# Side-chain replacements in a minibinder for a Pyricularia C-type lectin domain-containing protein

The target is a C-type lectin domain-containing protein from Pyricularia.

Target sequence: MEFSGFRTSGSGHVLIELRFVDLAYKIWLAVTTLAAGLARSQPHECYPSSDEHNCTLSLLADLQSYRQLIGLWDWECRRIGGVGTDGQWEPAAGQWSIGGRGLEHTIELVITHHGTPQRPNGGFWYGGAWHYLDQGWLYDCADADRRTVCTQVEFRCKEL

Starting binder sequence: MEVILRIRLEKIGEGIWTAYFAVRIRDGKKWINMSYLDEVSSPEELVEDLEAFLEKVRERLRR

Modelled complex:
Amino acid sequence: MEFSGFRTSGSGHVLIELRFVDLAYKIWLAVTTLAAGLARSQPHECYPSSDEHNCTLSLLADLQSYRQLIGLWDWECRRIGGVGTDGQWEPAAGQWSIGGRGLEHTIELVITHHGTPQRPNGGFWYGGAWHYLDQGWLYDCADADRRTVCTQVEFRCKEL
Amino acid sequence: MEVILRIRLEKIGEGIWTAYFAVRIRDGKKWINMSYLDEVSSPEELVEDLEAFLEKVRERLRR
């Protein structure tokens, strides 16, 4: 079943995007399922944790377009939340409330400006604890201009 | 007022889908950005998750 999606709009804008990429998804799933059976991480977004009570928040932020892709990953690097998708990054400014089934609390991400790739600005609240983005694992994931922030922040997401 | 609701379904296995919801609302001084992601295995689970997500959005709008 294949469906490329559609949108509707009016004076108040409502965008509904339904995407079914069944053929490409089946090919992608077969390759990803085999790789996921061996490893569940994405190369730049998550490394598995040794502690099953930890999660990883990943941020890829494009400082030219002010768009971001946020992943929230469990200890085995399975995606359990986030902001945006590979095909559709979301605006980076402001605050995002990020939820998902299995999260005990909502992540409250706060980014007033992105800083630089070497010193990303902002952080997130989870369960009453604040986590700075610049205290994560940082590296430059932009090819040419070093204008993309890439960080991974490991944090405690489960309690007994 | 501007409202963008994004729903994305991706098949990840036999009978298993990832459901991603996001909403962005700009209404005067209110700026709401919320997202939710779960795995669903039936249309009923999808609708239940979407209803719960929209109720949380409605609660945030009342603040």
């Amino acid at each position: 079943m294949e469906f490329s999606g559609f949108r509707t709009s009016g004076s108040g804008h409502v965008l509904i995007e339904l995407r079914f990429v069944d053929l490409a998804y089946k090919i992608w799933l077969a390759v990803t399922t085999l790789a996921a059976g061996l490893a569940r991480s994405q190369p730049h977004e998550c490394y598995p944790s040794s502690d099953e009570h930890n999660c990883t928040l990943s941020l890829l932020a494009d400082l030219q377009s002010y768009r971001q892709l946020i992943g929230l990953w469990d200890w085995e690097c399975r995606r359990i939340g986030g902001v945006g998708t590979d095909g559709q990054w979301e605006p980076a400014a402001g605050q995002w409330s990020i939820g998902g089934r299995g999260l005990e609390h909502t992540i409250e991400l706060v980014i007033t400006h992105h800083g630089t790739p070497q010193r990303p600005n902002g952080g997130f609240w989870y369960g009453g604890a604040w986590h700075y983005l610049d205290q994560g694992w940082l590296y430059d994931c932009a090819d040419a201009d070093r204008r993309t922030v890439c960080t991974q922040v490991e944090f405690r997401c489960k309690e007994l | 007022m501007e409202v963008i609701l994004r729903i994305r379904l991706e098949k990840i296995g036999e009978g298993i889908w990832t459901a991603y919801f996001a909403v962005r609302i700009r209404d005067g001084k209110k700026w709401i950005n919320m997202s939710y992601l779960d795995e669903v295995s039936s249309p009923e689970e999808l609708v239940e998750d979407l209803e719960a997500f929209l109720e949380k959005v409605r609660e945030r709008l009342r603040r």

All structures and binding effects described here are inferred by computation, not observed in experiments.

## Step 1: A22H and D38Q

The starting binder is the first template, meaning the best design so far. What do A22H in strand 2 and D38Q in strand 3 do to it?

Prediction: Predicted affinity falls, and the template stays. Binder Ala22 grazes target Glu90 and Trp96, while binder Asp38 forms a salt bridge with target Arg101. The variant cannot be placed reliably. Neutral glutamine gives up the charge pairing and histidine may crowd its neighbours, so either could be responsible.

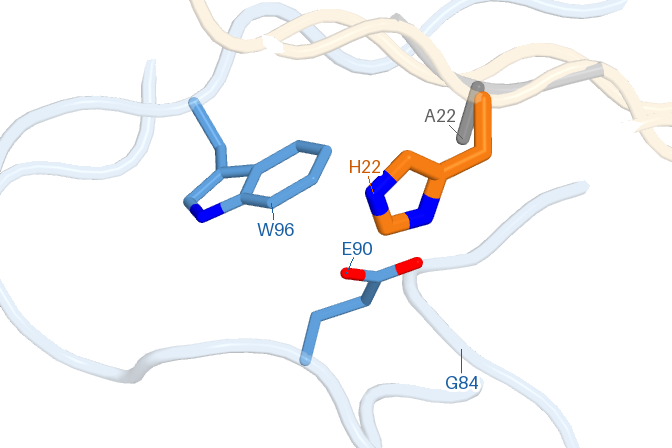
A22H overlaid on the template's pose, with the old side chain gray, the new one orange, and target Gly84, Glu90 and Trp96 blue. The close-ups each come from a single predicted structure, whose polar contacts are dashed; a bond that most other predictions lack is treated as absent in the text.

## Step 2: V23Y and S35I

How does the template respond to V23Y in strand 2 and S35I in strand 3?

Prediction: There is a large predicted loss, and neither is kept. Binder Val23 only brushes target Trp96. Binder Ser35 pairs its backbone with target Ser97 and Gly99 and hydrogen-bonds to the Gly82 backbone. No dependable pose emerges, but branched isoleucine, lacking a hydroxyl, plausibly fits this spot badly.

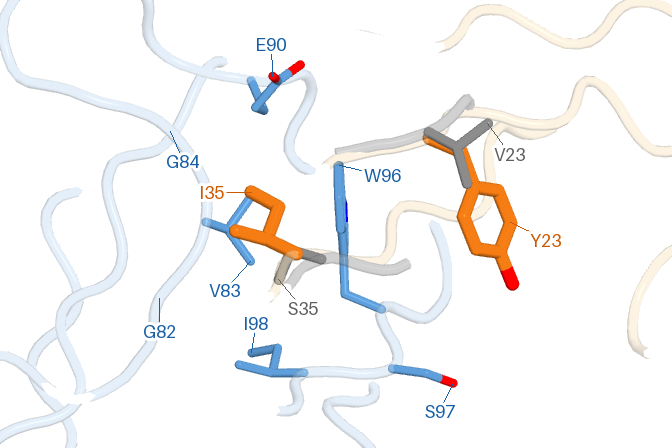
S35I and V23Y overlaid on the template's pose, near target Gly82, Trp96 and Ser97.

## Step 3: R8Y, A22F, I25V and L37I

What follows from the strand replacements R8Y, A22F, I25V and L37I?

Prediction: The variant is predicted to bind far more weakly and is dropped. In the template, binder Arg8 hydrogen-bonds to target Thr85, binder Leu37 lies against target Arg79, Ile80 and Gly81, and binder Ile25 has no stable contact. The new arrangement is uncertain. A lost hydrogen bond, an oversized ring at 22 or altered branching at 37 could each contribute.

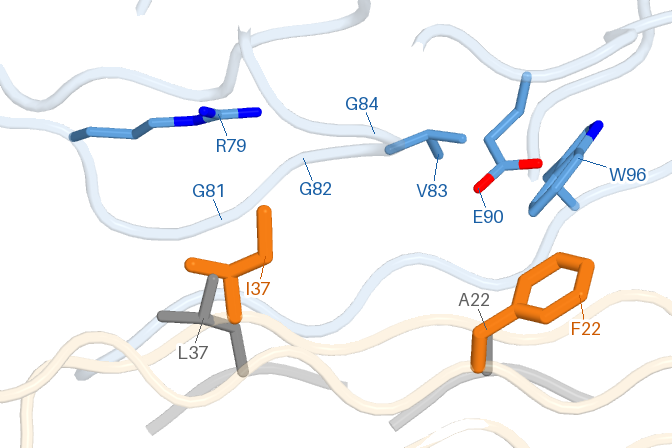
L37I and A22F with target Arg79, Gly81, Glu90 and Trp96.

## Step 4: R6K, L9K, I12V and I16V

What happens with R6K, L9K and I12V in strand 1, plus I16V in strand 2?

Prediction: The result is a predicted loss, so the template stands. Binder Arg6 bridges to target Glu17 and Glu90, whereas lysine keeps only Glu90. Binder Lys9 loses leucine's contact with target Phe20, a ring that probably prefers a nonpolar partner. In the shifted pose, binder Arg60 also loses its bridge to target Glu108. New contacts from binder Val12 and Glu39 to target Leu38 and Arg101, respectively, apparently do not compensate.

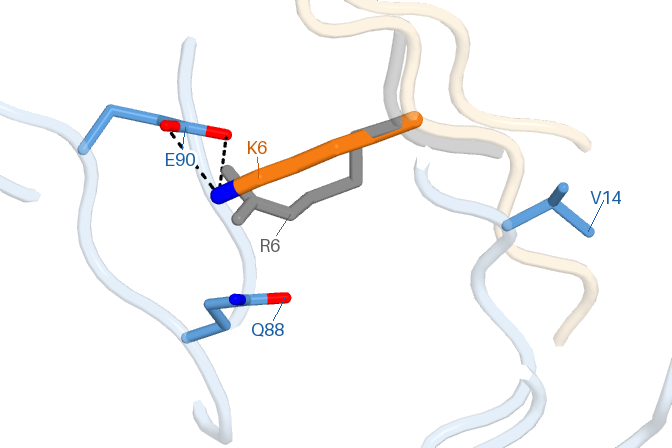
R6K with target Val14, Gln88 and Glu90, the template overlaid on the new pose.

## Step 5: E2D and D38K

How do E2D in strand 1 and D38K in strand 3 fare?

Prediction: Predicted affinity falls steeply, and both are discarded. Binder Glu2 rests against target His13, and aspartate shortens it while keeping its charge. D38K reverses the charge facing target Arg101. Repulsion is the likelier explanation, though there is no trustworthy pose to confirm it.

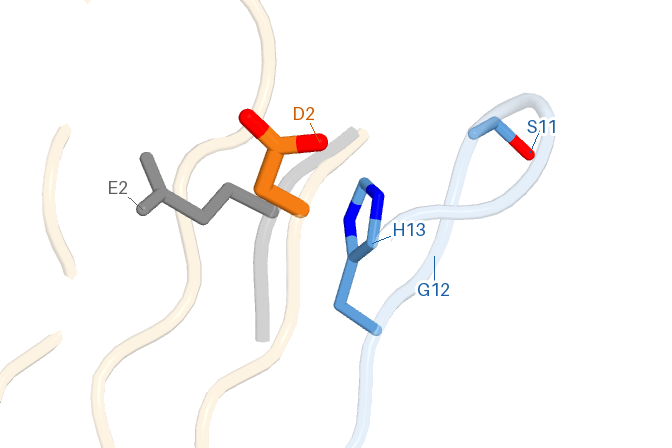
E2D with target Ser11, Gly12 and His13.

## Step 6: M1L, L5S, I16N and N33L

What is the effect of M1L at the N-terminus with L5S, I16N and N33L in the strands?

Prediction: A large predicted loss leaves the template unchanged. Binder Asn33 lies against target Trp96 and hydrogen-bonds to the Gln95 backbone, a bond that leucine's side chain cannot make. Binder Leu5 pairs through its backbone with target Leu15, and serine may support that strand less well. Both ideas are tentative because the variant has no settled placement.

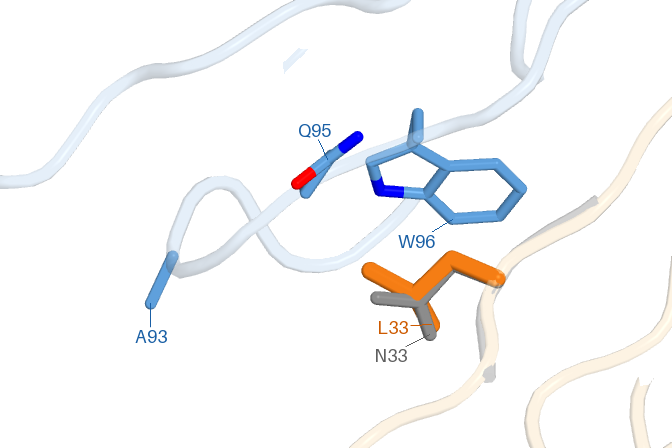
N33L overlaid on the template's pose, near target Ala93, Gln95 and Trp96.

## Step 7: M1L, L5W, N33M and D38Y

What if M1L comes with L5W, N33M and D38Y?

Prediction: This design is predicted to bind more weakly and is set aside. Its contacts cannot be assigned with confidence. Methionine lacks the amide that binder Asn33 offers target Gln95, and tyrosine lacks the charge that binder Asp38 offers target Arg101, so lost polar pairing is a reasonable guess.

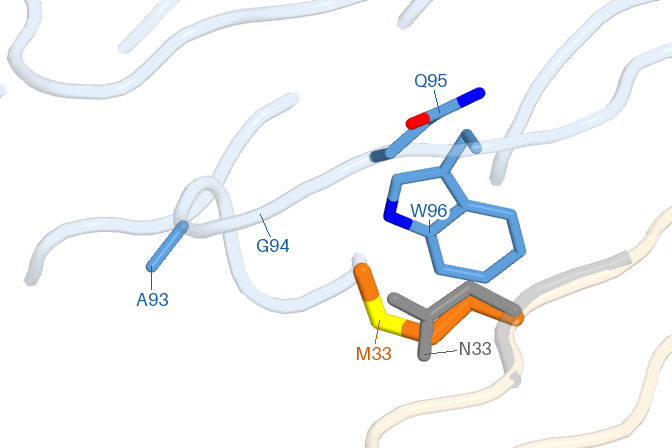
N33M overlaid on the template's pose, near target Gly94, Gln95 and Trp96.

## Step 8: L37M and R60K

How does the template respond to L37M in strand 3 and R60K in the helix?

Prediction: Predicted affinity rises, and both replacements enter the template. Binder Met37 keeps leucine's contacts with target Arg79, Ile80, Gly81 and Gly99, and adds a backbone hydrogen bond to target Arg101 as the pose shifts. Its flexible, unbranched side chain may let the strand settle more fully. Binder Lys60 retains the hydrogen bond to target Ser97 but loses the bridge to Glu108. Their separate contributions are unknown.

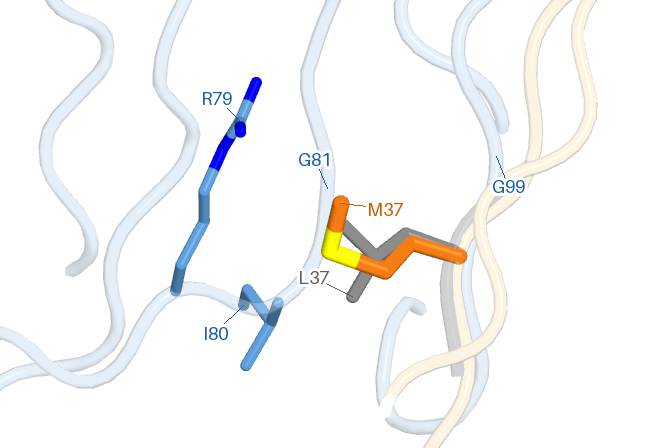
L37M with target Arg79, Ile80, Gly81 and Gly99, the previous template overlaid on the new pose.

## Step 9: M1A, R6K, I7M and R24I

What comes of M1A together with R6K and I7M in strand 1 and R24I in strand 2?

Prediction: They bring a predicted loss and are not kept. Binder Ala1 loses methionine's contact with target Leu23, and binder residue 7 moves from target Leu29 to Ile27. Binder Lys6 still bridges to target Glu90, and binder Ile24 still meets target Pro91 and Trp96. The pose shifts, breaking binder Arg8's hydrogen bond to target Thr85 but adding contacts elsewhere. These mixed changes do not clearly explain the result.

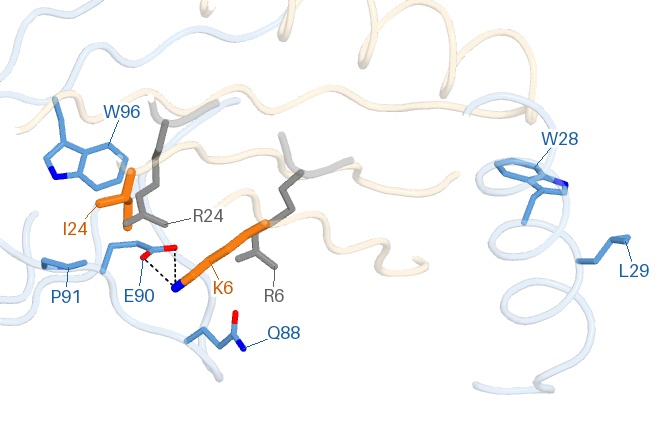
R6K and R24I with target Gln88, Glu90, Pro91 and Trp96.

## Step 10: R8S, K11E, Y20R and K60M

How do R8S, K11E and Y20R in the strands fare alongside K60M in the helix?

Prediction: Predicted affinity falls sharply, and the template stays. Binder Arg8, Tyr20 and Lys60 hydrogen-bond to target Thr85, the Gly84 backbone and Ser97, respectively. The variant finds no convincing pose. Serine may be too short, arginine may not substitute for tyrosine's ring against target Val83 to Thr85, and methionine has no side-chain donor.

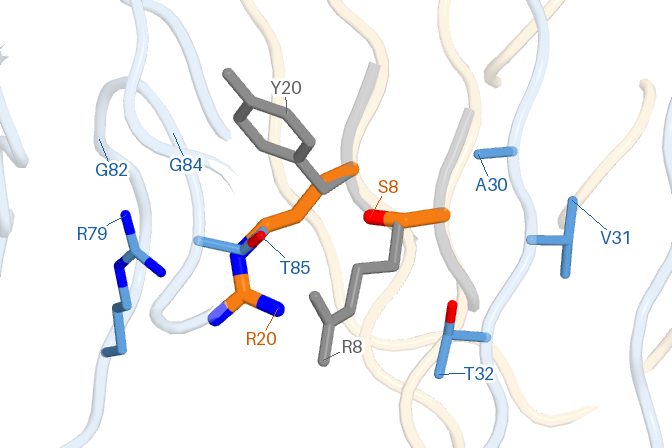
Y20R and R8S overlaid on the template's pose, near target Gly82, Gly84 and Thr85.

## Step 11: R6F, S35W, M37Y and E39G

What happens when R6F in strand 1 joins S35W, M37Y and E39G in strand 3?

Prediction: The predicted loss is large, and none is retained. Phenylalanine cannot reproduce binder Arg6's salt bridge with target Glu90. Binder Ser35 and Met37 sit close to the target backbone around Gly99, where large rings could obstruct strand pairing. With no reliable pose, this remains an inference.

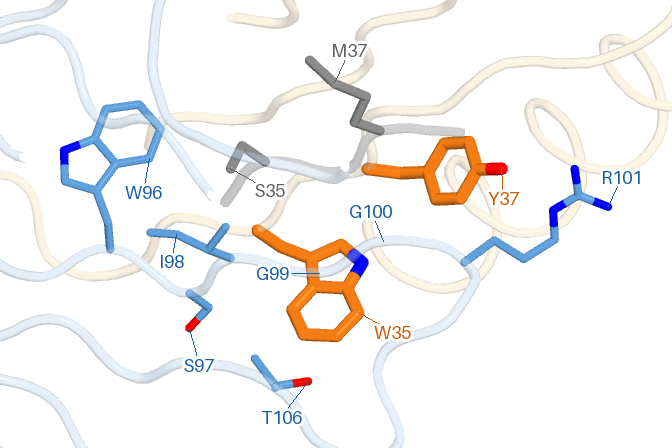
S35W and M37Y overlaid on the template's pose, near target Trp96, Ser97, Gly99 and Arg101.

## Step 12: I7R and S35I

What does I7R in strand 1 do in combination with S35I?

Prediction: The design is predicted to bind much more weakly and is rejected. Its placement is unresolved. Arginine puts a charge where binder Ile7 meets nonpolar target Leu29. S35I also appears in step 2, which strengthens the suspicion that binder position 35 needs a small polar residue, although neither step isolates it.

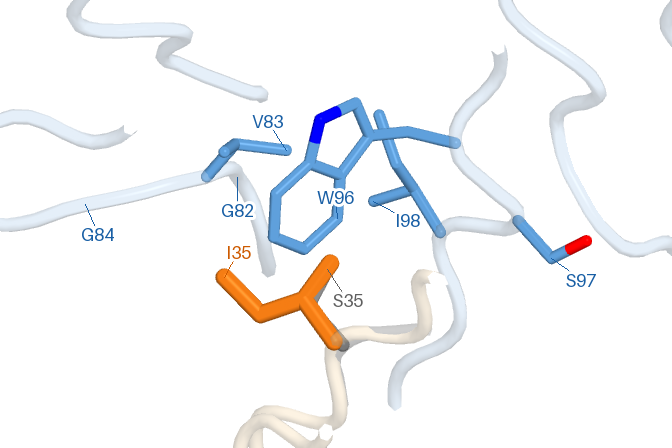
S35I overlaid on the template's pose, near target Gly82, Trp96 and Ser97.

## Step 13: T18S and A22L

What follows from T18S and A22L, both in strand 2?

Prediction: There is a predicted gain, and the variant becomes the template. Binder Leu22 packs against target Glu90 and Trp96, which alanine scarcely reaches, while neither residue at binder position 18 makes a lasting contact. Filling the space beside the tryptophan ring is the likelier cause. The pose also shifts: binder Trp17 gains a contact, while binder Leu9, Tyr20 and Ser35 lose some packing.

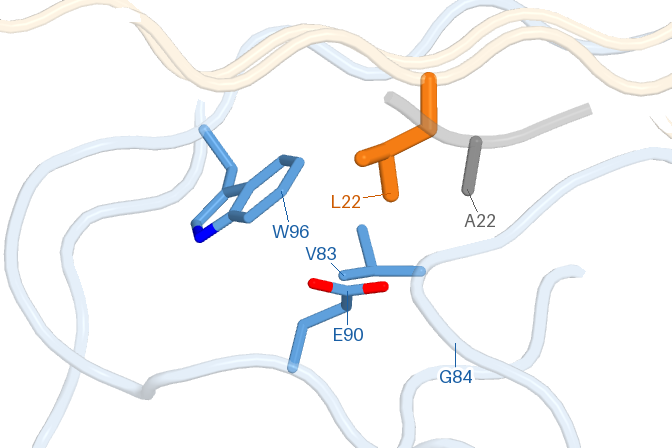
A22L with target Val83, Gly84, Glu90 and Trp96.

## Step 14: E39D, E51K, V57A and R58K

What is the effect of E39D in strand 3 with E51K, V57A and R58K in the helix?

Prediction: The variant is predicted to bind more tightly, and all four carry forward. Binder Asp39 keeps glutamate's salt bridge with target Arg101, and the three helix positions make no persistent target contact. In the shifted pose, binder Ser18 hydrogen-bonds to that arginine, binder Met37 packs against it, and binder Leu22 reaches target Val83. The shorter acid may draw the arginine closer, but indirect helix effects are also possible.

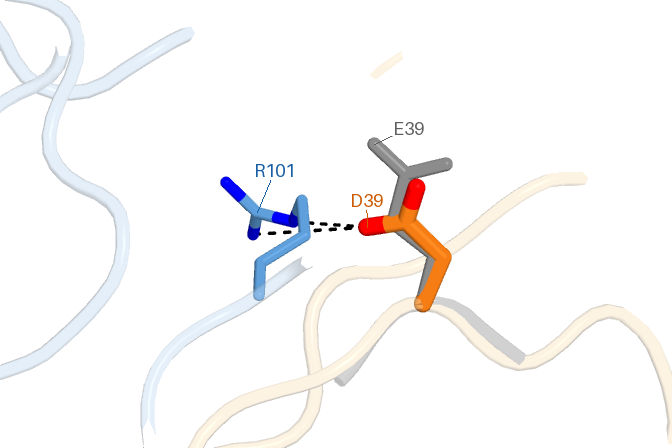
E39D with target Arg101, the previous template overlaid on the new pose.

## Step 15: S18T, L22G, D39E and K51E

How does the template respond to S18T, L22G, D39E and K51E?

Prediction: Predicted affinity falls a long way, so the template holds. Binder Gly22 loses leucine's packing against target Val83, Glu90 and Trp96. Binder Glu39 still bridges to target Arg101, but that arginine loses its hydrogen bond from binder residue 18 and its packing with binder Met37. Since the other three replacements restore residues of earlier templates, glycine, which also tends to destabilize strands, is the main suspect.

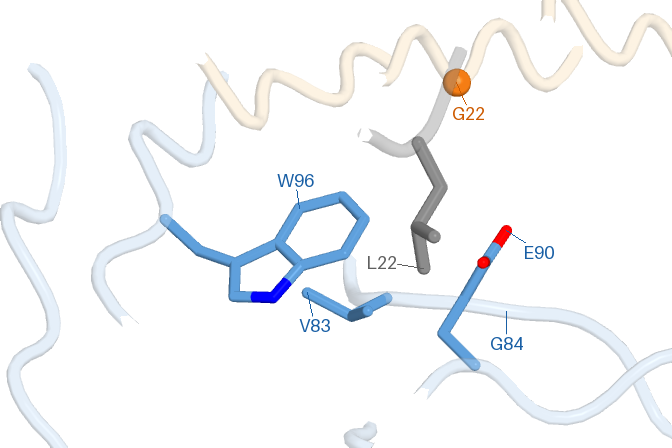
L22G with target Val83, Gly84, Glu90 and Trp96.

## Step 16: L5M, D39Q, S41K and K60R

What comes of L5M and D39Q in the strands, S41K in a loop and K60R in the helix?

Prediction: Predicted affinity is essentially unchanged, and the template stays. Binder Met5 keeps leucine's contact with target Phe20 and adds a backbone bond to target Gly5, while binder Arg60 regains the bridge to target Glu108. Neutral binder Gln39 lets go of target Arg101, and contacts from binder Ser18, Leu22 and Met37 thin out. The changes may roughly cancel.

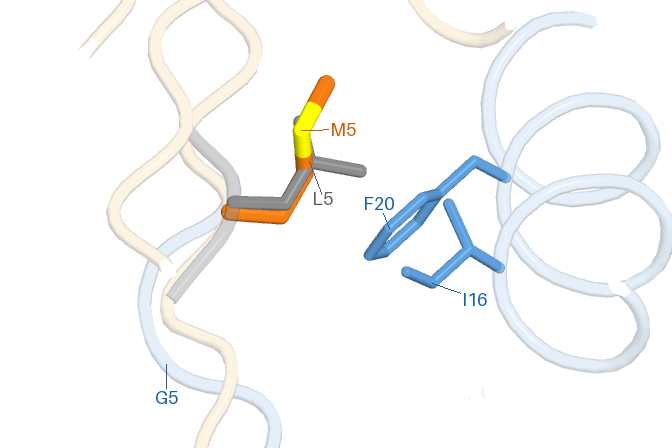
L5M with target Gly5, Ile16 and Phe20.

## Step 17: S41Y and V47I

What do S41Y in the loop and V47I in the helix do?

Prediction: Predicted affinity stays about level, and neither is adopted. The original residues have no stable target contact. Binder Ile47 now reaches target Phe20 and Ala24, and binder Tyr41 skims target Trp28. The contacts do not explain why this added nonpolar packing makes so little difference.

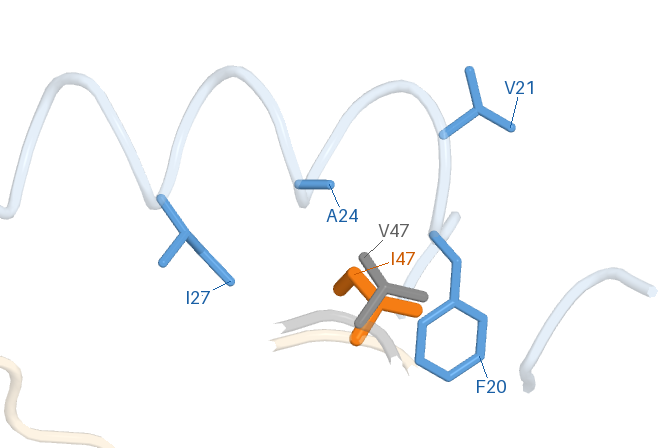
V47I with target Phe20, Val21, Ala24 and Ile27.

## What the target wants from a binder

The best design comes from step 14 and is predicted to bind far more tightly than the start. It carries T18S, A22L, L37M, E39D, E51K, V57A, R58K and R60K.

Final binder sequence: MEVILRIRLEKIGEGIWSAYFLVRIRDGKKWINMSYMDDVSSPEELVEDLKAFLEKAKEKLRR

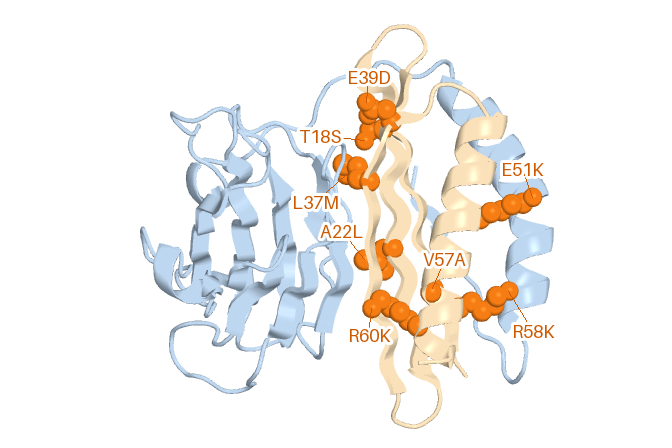
The final complex, with the target pale blue, the binder pale orange and side chains that differ from the start as orange spheres.

The predictions favor a binder whose strand 3 pairs with the backbone of target Ser97, Gly99 and Arg101. Along that strand they favor an amide at 33, a small hydroxyl side chain at 35, flexible methionine at 37, and an acid at 39 that joins binder Ser18 in holding target Arg101.

On strand 2, they favor a medium-sized aliphatic residue at 22 against target Val83, Glu90 and Trp96. Around it, binder Arg6 and Arg24 pair with target Glu90, binder Arg8 and Tyr20 meet target Thr85 and Gly84, and binder Lys60 donates a hydrogen bond to target Ser97, as arginine also can.

Because the replacements come in groups, each single-position preference is an inference. The predictions argue against glycine or rings at binder position 22, nonpolar residues at 33, bulk at 35, and isoleucine or tyrosine at 37. They also disfavor replacing binder Asp38, at least in the starting pose, and especially with a positive charge facing target Arg101.